The target is a DNA-binding XRE family transcriptional regulator from Phyllobacteriaceae, or possibly one domain of it: MRLRSVFARNLRLLRQATGLSQEQLADLAGLDRNYVGKLEREENSPTVDTLEVLALALQVDVEKLIRRNGP

The starting binder is a nanobody (VHH): DVQLVESGGGLVQPGGSLRLSCAASGFTFSDYYMGWFRQAPGKEREFIGAILKGGGRTFYAVSEWGRFTISRDNSKNTLYLQMNSLRPEDTAVYYCAATRRRAIVSAEFYDYWGQGTLVTVSS

Here is the predicted structure of the unmutated complex.
């Protein structure tokens, strides 16, 4: 599985565990309101800075976002 | 004029505790999200944590889980940072900051900043 797909899956799972909508997570992370949805649909590849702000907003270590065997 | 004034910094031994305060004036404190950041010598300013304007929910950088607690008292216009189990790596200037935007985890979205209080953790 390519890394973008691993990230999209882990992002969705971690976000759902927090109870946040895609837009709520984007707001917390300072991202455009549609960008988390695009990331979860694999329409965009995140930057390293995007990984950092998502990890902070989800309150997880950044490696959980790219862990191949699940978050 | 908007002012944020940090206090409570100082020299502490490893394993010790400090409580930082941030006194706010010049704006409606209860309308703002509040955050703590720090900057060690030679390093970029880093996010420690933030607290929502209602005071119920907090967000922390993962490296700080379990050691730091953020609280606020809207009746006193004051933000607090309780720091426990301090380590030499916690040596830094600590800043409080305020924003009305929900983008609370990134420094660039904070409108007002204090001047900082120095915390030194040394054996």
């Amino acid at each position: 599985m390519r890394l973008r797909s691993v990230f999209a899956r882990n992002l969705r799972l971690l976000r759902q565990a927090t109870g946040l909508s895609q837009e709520q997570l984007a707001d917390l992370a300072g991202l455009d309101r549609n960008y988390v949805g695009k990331l979860e649909r694999e329409e965009n590849s995140p930057t390293v800075d995007t990984l950092e702000v998502l990890a902070l907003a989800l309150q997880v270590d950044v490696e959980k976002l790219i862990r191949r065997n699940g978050p | 004029d908007v002012q944020l004034v940090e206090s409570g910094g100082g020299l502490v031994q490893p394993g010790g505790s400090l409580r930082l305060s941030c006194a706010a004036s010049g704006f409606t404190f209860s309308d703002y999200y509040m955050g703590w950041f720090r900057q060690a010598p030679g390093k970029e300013r880093e996010f420690i944590g933030a607290i929502l304007k209602g005071g119920g929910r907090t967000f922390y950088a993962v490296s700080e889980w379990g050691r730091f607690t953020i609280s606020r008292d809207n009746s006193k216009n004051t933000l607090y940072l309780q720091m426990n189990s301090l380590r030499p790596e916690d040596t830094a200037v600590y800043y409080c900051a305020a924003t009305r935007r929900r983008a609370i985890v990134s420094a660039e979205f904070y409108d007002y900043w204090g001047q900082g209080t120095l915390v030194t953790v040394s054996s």

The site on the target comprises helical residues D27, L28, A29, V53, L56 and A57, and loop residues G30, Q59, V60 and D61. Numbering is sequential along each chain, not by an antibody scheme. All structures and binding outcomes here are computed rather than measured. Each round makes replacements in the parent sequence, the best design so far, and is judged against it.

## Round 1: T58P

Binder T58 lies in CDR2, and its contacts are unknown because the starting design has no reliable docked position. Consider T58P, which is predicted to worsen binding. The variant cannot be placed reliably either, so contacts offer no explanation, although proline may constrain the backbone unfavorably. T58 stays.

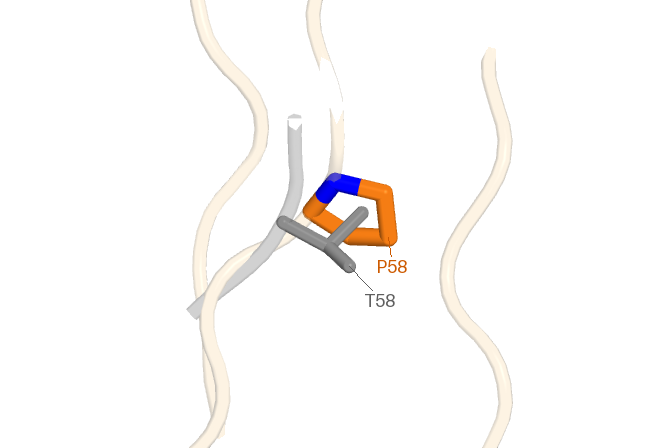
T58P, with the old binder laid onto the new pose and no target residue near enough to draw; close-ups show old side chains gray, new ones orange and target residues blue. Here and below, any dashes link polar atoms that lie close in one sampled model; the text goes by what most predictions agree on, which may be fewer bonds.

## Round 2: S106W

Binder S106, in CDR3, likewise has no assignable partner. The binder with S106W should bind less avidly than the parent sequence, according to the prediction. Its placement remains uncertain. Tryptophan may be too bulky here, and it is not kept.

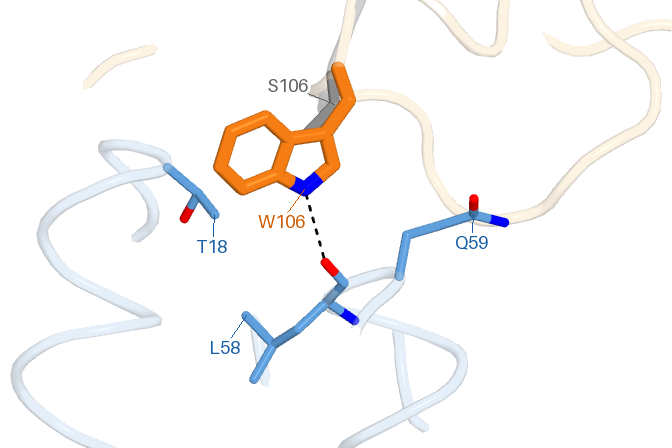
S106W, with the old binder laid onto the new pose, beside target T18, L58 and Q59.

## Round 3: S106Q

The same serine now becomes glutamine. Carrying S106Q, the binder is expected to attach far more firmly. A well-defined complex appears, in which Q106 hydrogen-bonds to the backbone of target A29 and packs against target V53. Glutamine plausibly has the reach that serine lacks, with an amide for the backbone and methylene groups for the nonpolar surface. This variant becomes the parent sequence.

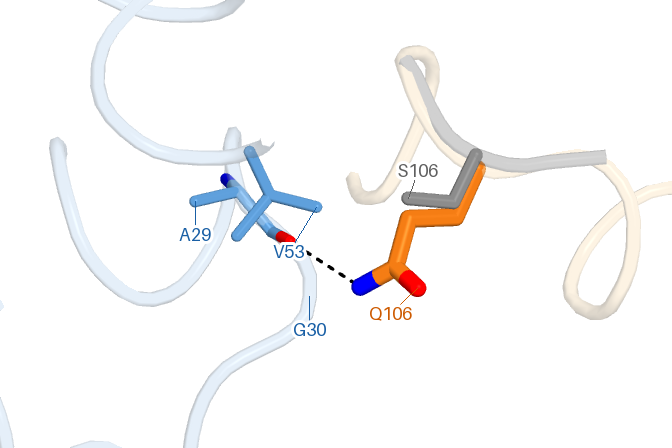
S106Q with target A29, G30 and V53.

## Round 4: Q106I

Isoleucine replaces the glutamine that contacts target A29 and V53. For this binder, Q106I greatly hinders predicted binding. The complex is no longer well defined. Isoleucine offers nonpolar surface but no side-chain hydrogen bond, which suggests that packing alone is insufficient here. Q106 is retained.

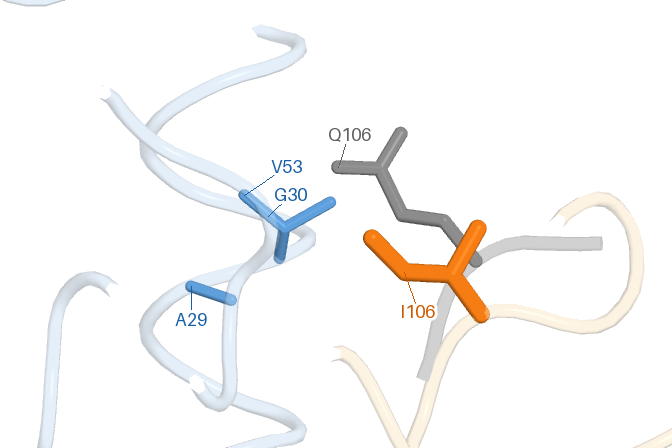
Q106I with target A29, G30 and V53.

## Round 5: E108K

Binder E108, in CDR3, makes no lasting contact with the target. The computed effect of E108K on binding is positive. K108 makes none either, so direct contacts do not explain the gain. The charge reversal may suit a site bearing acidic D27 and D61. E108K is carried forward.

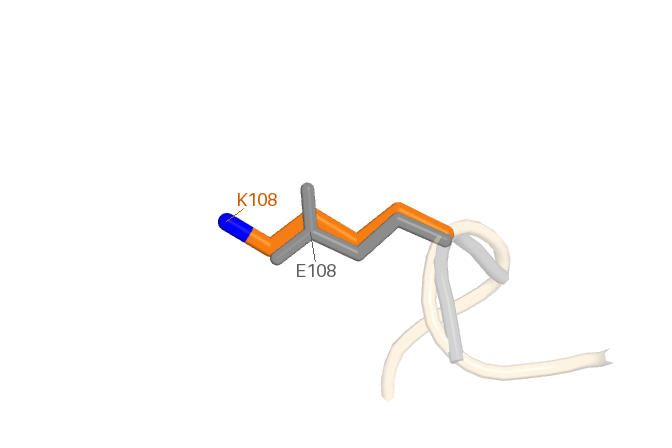
E108K, with no target residue close enough to draw.

## Round 6: V105Y

Binder V105, in CDR3, rests against target A29, L56 and A57. Consider V105Y, which is predicted to worsen binding sharply. The variant has no dependable pose. A compact valine seems to fit between these helical residues where a long aromatic side chain does not, and the valine stays.

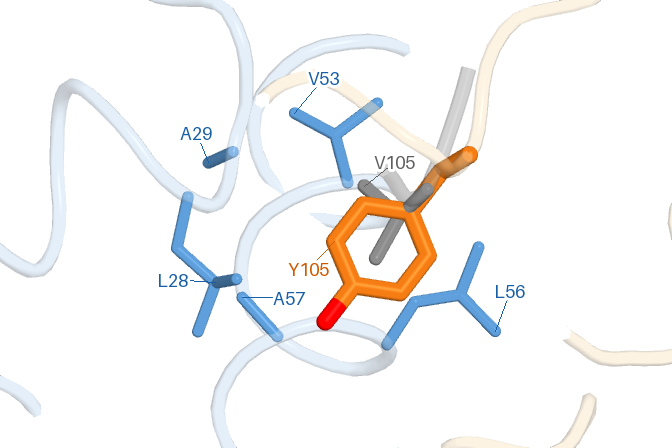
V105Y with target L28, A29, V53, L56 and A57.

## Round 7: A103H

Binder A103, in CDR3, forms a backbone-to-backbone hydrogen bond with target D27. The binder with A103H is expected to bind less avidly than the parent sequence. Yet H103 hydrogen-bonds to both the backbone and the side chain of D27, and packs against target D27 and G30. These contacts do not account for the loss; burying a polar ring may cost more than they return. A103 remains.

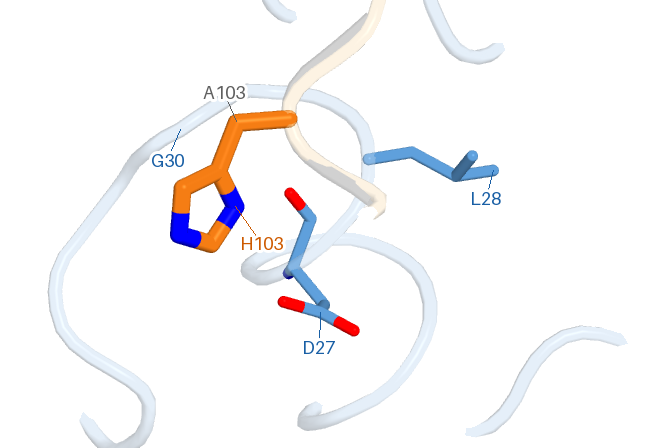
A103H with target D27, L28 and G30.

## Round 8: V105W

Tryptophan replaces the valine lying against target A29, L56 and A57. Carrying V105W, the binder is predicted to attach far less firmly. As with tyrosine, no reliable complex forms, which again suggests limited room. The parent sequence is unchanged.

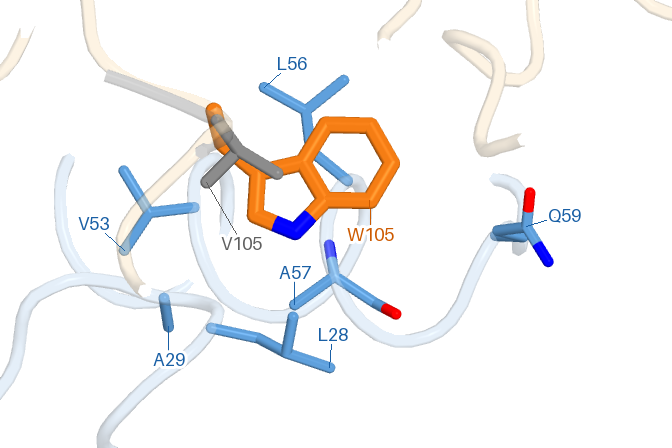
V105W, laid onto the earlier design's pose, with target L28, A29, V53, L56, A57 and Q59.

## Round 9: Y33N+T58S+D111E

Binder Y33 in CDR1 and D111 in CDR3 have no persistent target contacts, while T58 grazes target Q59. For this binder, Y33N+T58S+D111E helps modelled binding.

The new residues engage the target no more than the old ones do. Elsewhere, however, binder R102 now packs against target D27 and forms a salt bridge with it. The replacements may shift CDR3 indirectly, but none can be credited individually. All three enter the parent sequence.

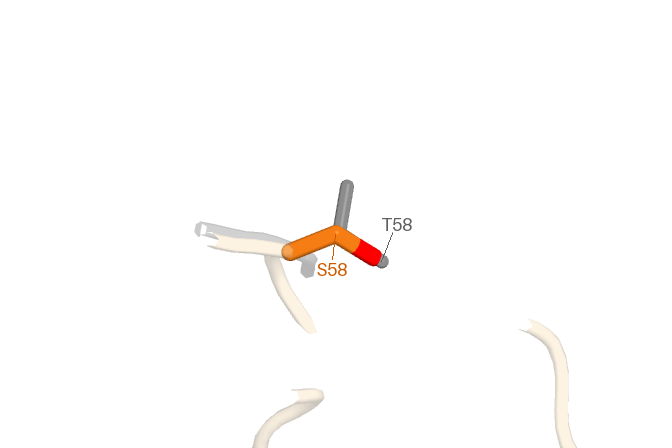
T58S, with no target residue close enough to draw.

## Round 10: F59I+A103L+Q106G

Binder F59, in CDR2, packs against target L28 and Q59. Binder A103 bonds to the backbone of target D27, and Q106 contacts target A29 and V53. The predicted effect of F59I+A103L+Q106G on binding is strongly negative. The binder loses its defined position. Removing the glutamine side chain is a likely contributor, given round 4, but the three effects cannot be separated. None is kept.

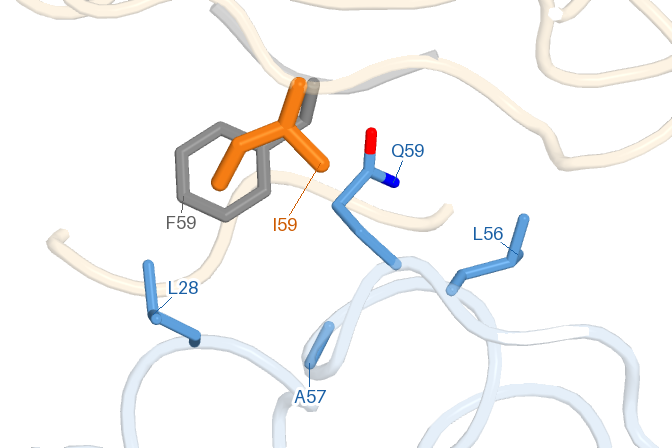
F59I, with the variant laid onto the earlier design's pose, beside target L28, L56, A57 and Q59.

## Round 11: F59Q+V105F+Q106V

In the parent sequence, V105 now lies against target A29, V53 and L56, while F59 and Q106 have the partners just described. Consider F59Q+V105F+Q106V, which is computed to worsen binding greatly.

F105 packs against target L28, A29, L56 and A57, but the binder's new Q59 only brushes target Q59, and V106 only brushes target V53. Binder framework residues Y60 and W65 also lose their hold on target Q59, as does V62 on target D61. The larger ring may displace the binder while the other replacements weaken its anchors. The set is discarded.

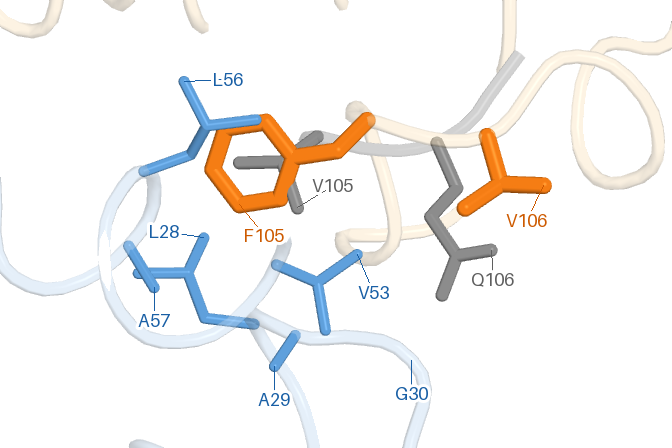
V105F and Q106V with target L28, A29, G30, V53, L56 and A57.

## Round 12: S30I+R57K+E111D

Binder S30 in CDR1 and E111 in CDR3 lack steady partners, and R57 in CDR2 lightly touches target Q59. The binder with S30I+R57K+E111D is expected to bind about as avidly as the parent sequence. None of the new residues holds a target contact, consistent with tolerant positions outside the core of the interface. The parent sequence stands.

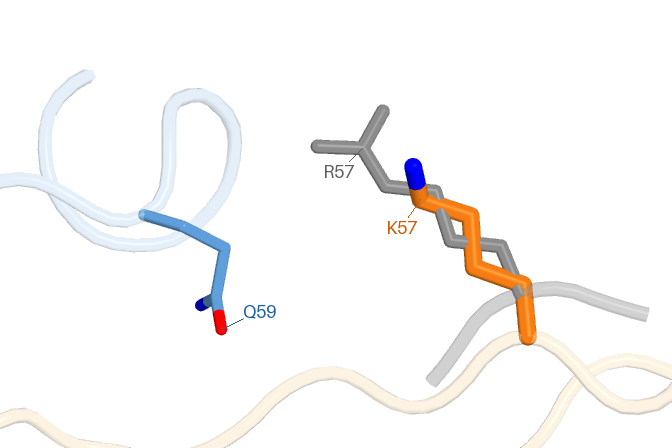
R57K with target Q59.

## Round 13: R102L+A103T+Q106F

In CDR3, R102 and A103 both engage target D27, and Q106 engages target A29 and V53. Carrying R102L+A103T+Q106F, the binder is predicted to attach much less firmly. No trustworthy pose remains. Leucine cannot form the salt bridge, nor phenylalanine the side-chain hydrogen bond, so lost polar contacts are a plausible cause, though each replacement's share is unknown. All three are dropped.

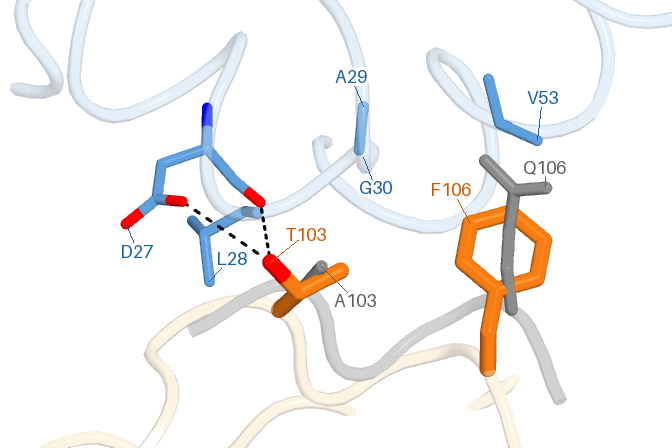
Q106F and A103T with target D27, L28, A29, G30 and V53.

## Round 14: I104D

Binder I104, in CDR3, packs against target L28, and their backbones share a hydrogen bond. For this binder, I104D severely hinders predicted binding. The variant cannot be docked with confidence. Aspartate probably puts a charge against a nonpolar leucine, and may also repel nearby target D27. I104 is retained.

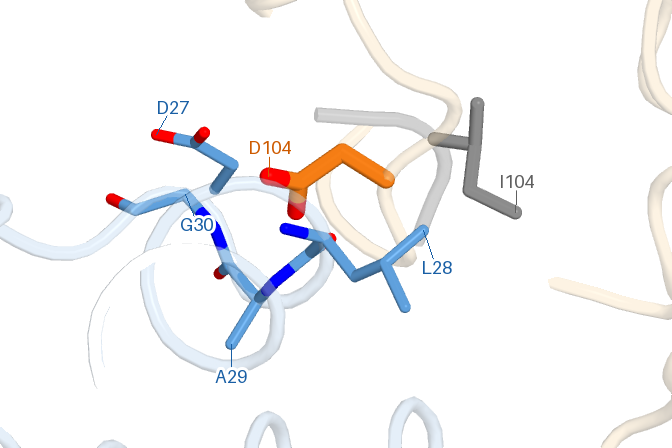
I104D, laid onto the earlier design's pose, with target D27, L28, A29 and G30.

## Round 15: L52F+R57K+T99L

Binder L52 in CDR2 and T99 in CDR3 make no sustained target contact, and R57 just reaches target Q59. The modelled effect of L52F+R57K+T99L on binding is strongly negative. The pose becomes uncertain, which the sparse original contacts do not explain. Because R57K is tolerated within the round 12 set, the larger side chains at 52 and 99 are the likelier cause, perhaps through distortion of the binding loops. The set is not adopted.

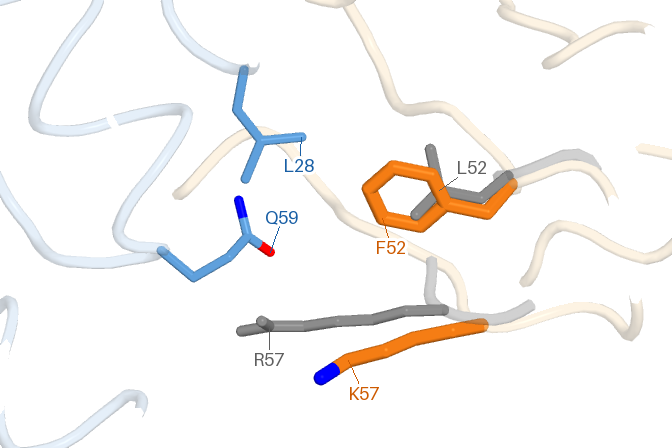
L52F and R57K, laid onto the earlier design's pose, with target L28 and Q59.

## Round 16: R102K

Binder R102 lies against target D27 and forms a salt bridge with it. Consider R102K, which is predicted to leave binding about the same. K102 keeps the packing without the salt bridge. The bridge itself thus appears dispensable, at least when a long, positive side chain remains. The parent sequence keeps R102.

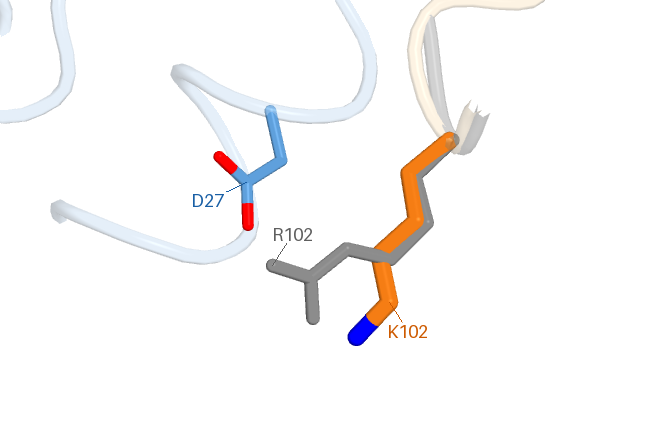
R102K with target D27.

## Round 17: A103R

Arginine replaces the alanine whose backbone pairs with that of target D27. The binder with A103R is expected to bind less avidly than the parent sequence.

R103 forms a salt bridge with target D27, packs against D27 and G30, and hydrogen-bonds to the backbones of target G30 and L31. Binder Q106 also gains a bond to the G30 backbone, but R102 loses its contacts with D27. The two arginines may compete for one aspartate. Together with A103H, this suggests that a small residue suits the close backbone approach better than a large one with more contacts. A103 stays.

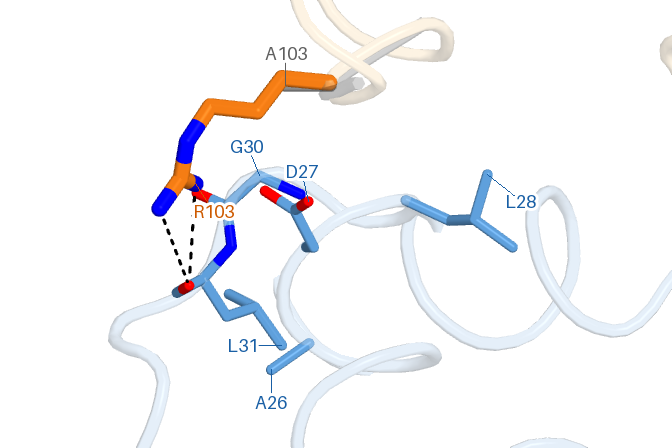
A103R with target A26, D27, L28, G30 and L31.

## Round 18: I104V

Valine shortens by one carbon the isoleucine that meets target L28 through both side chain and backbone. Carrying I104V, the binder is predicted to attach with roughly equal firmness. V104 only skims L28, binder A103 loses its backbone bond to target D27, and V105 loses contact with target V53. These losses leave the neutral outcome unexplained, though the contrast with aspartate suggests that nonpolar character matters more than exact size. The parent sequence is retained.

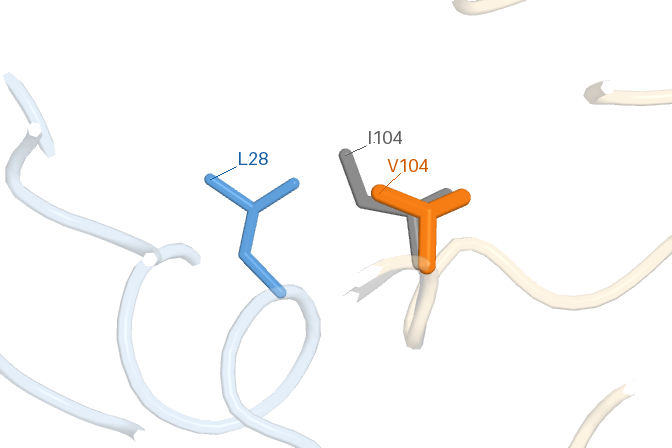
I104V with target L28.

## What the target asks of a binder

The best design overall carries Y33N+T58S+S106Q+E108K+D111E and is predicted to bind far better than the start, with a confidently modelled interface.

Its sequence is: DVQLVESGGGLVQPGGSLRLSCAASGFTFSDYNMGWFRQAPGKEREFIGAILKGGGRSFYAVSEWGRFTISRDNSKNTLYLQMNSLRPEDTAVYYCAATRRRAIVQAKFYEYWGQGTLVTVSS

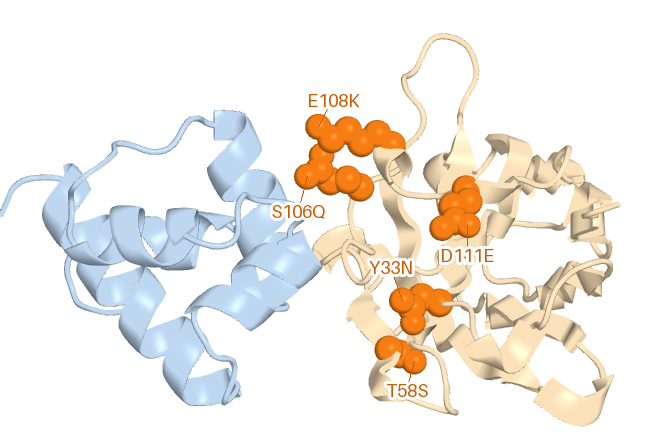
The whole final complex, with the target pale blue, the binder pale orange and side chains that differ from the start as orange spheres.

The predictions favor a CDR3 whose residues 102 to 106 run along target D27, L28 and A29 and hydrogen-bond to their backbone. Glutamine is the best residue tried at binder position 106, where it reaches target A29 and V53. Position 105 favors compact valine against target A29, V53 and L56, and position 104 a nonpolar isoleucine or valine beside target L28. Near target D27, alanine is preferred at 103, and either arginine or lysine serves at 102.

A second surface completes the modelled interface. Binder F59 lies against target L28 and Q59, the Y60 backbone bonds to target Q59, and W65 covers target Q59 and V60. Binder F47, V62 and F109 meet target L56, D61 and G30, respectively. None of these binder positions is varied alone, so preserving them is a cautious choice. Away from direct contact, the predictions favor lysine over glutamate at 108, and Y33N+T58S+D111E as a group.

The predictions disfavor aromatic rings at 105, aspartate at 104, large side chains at 103, hydrophobic replacements at 106 and, less certainly, added bulk at 52 and 99. On this site, a close fit along the target backbone appears to count for more than additional side-chain contacts.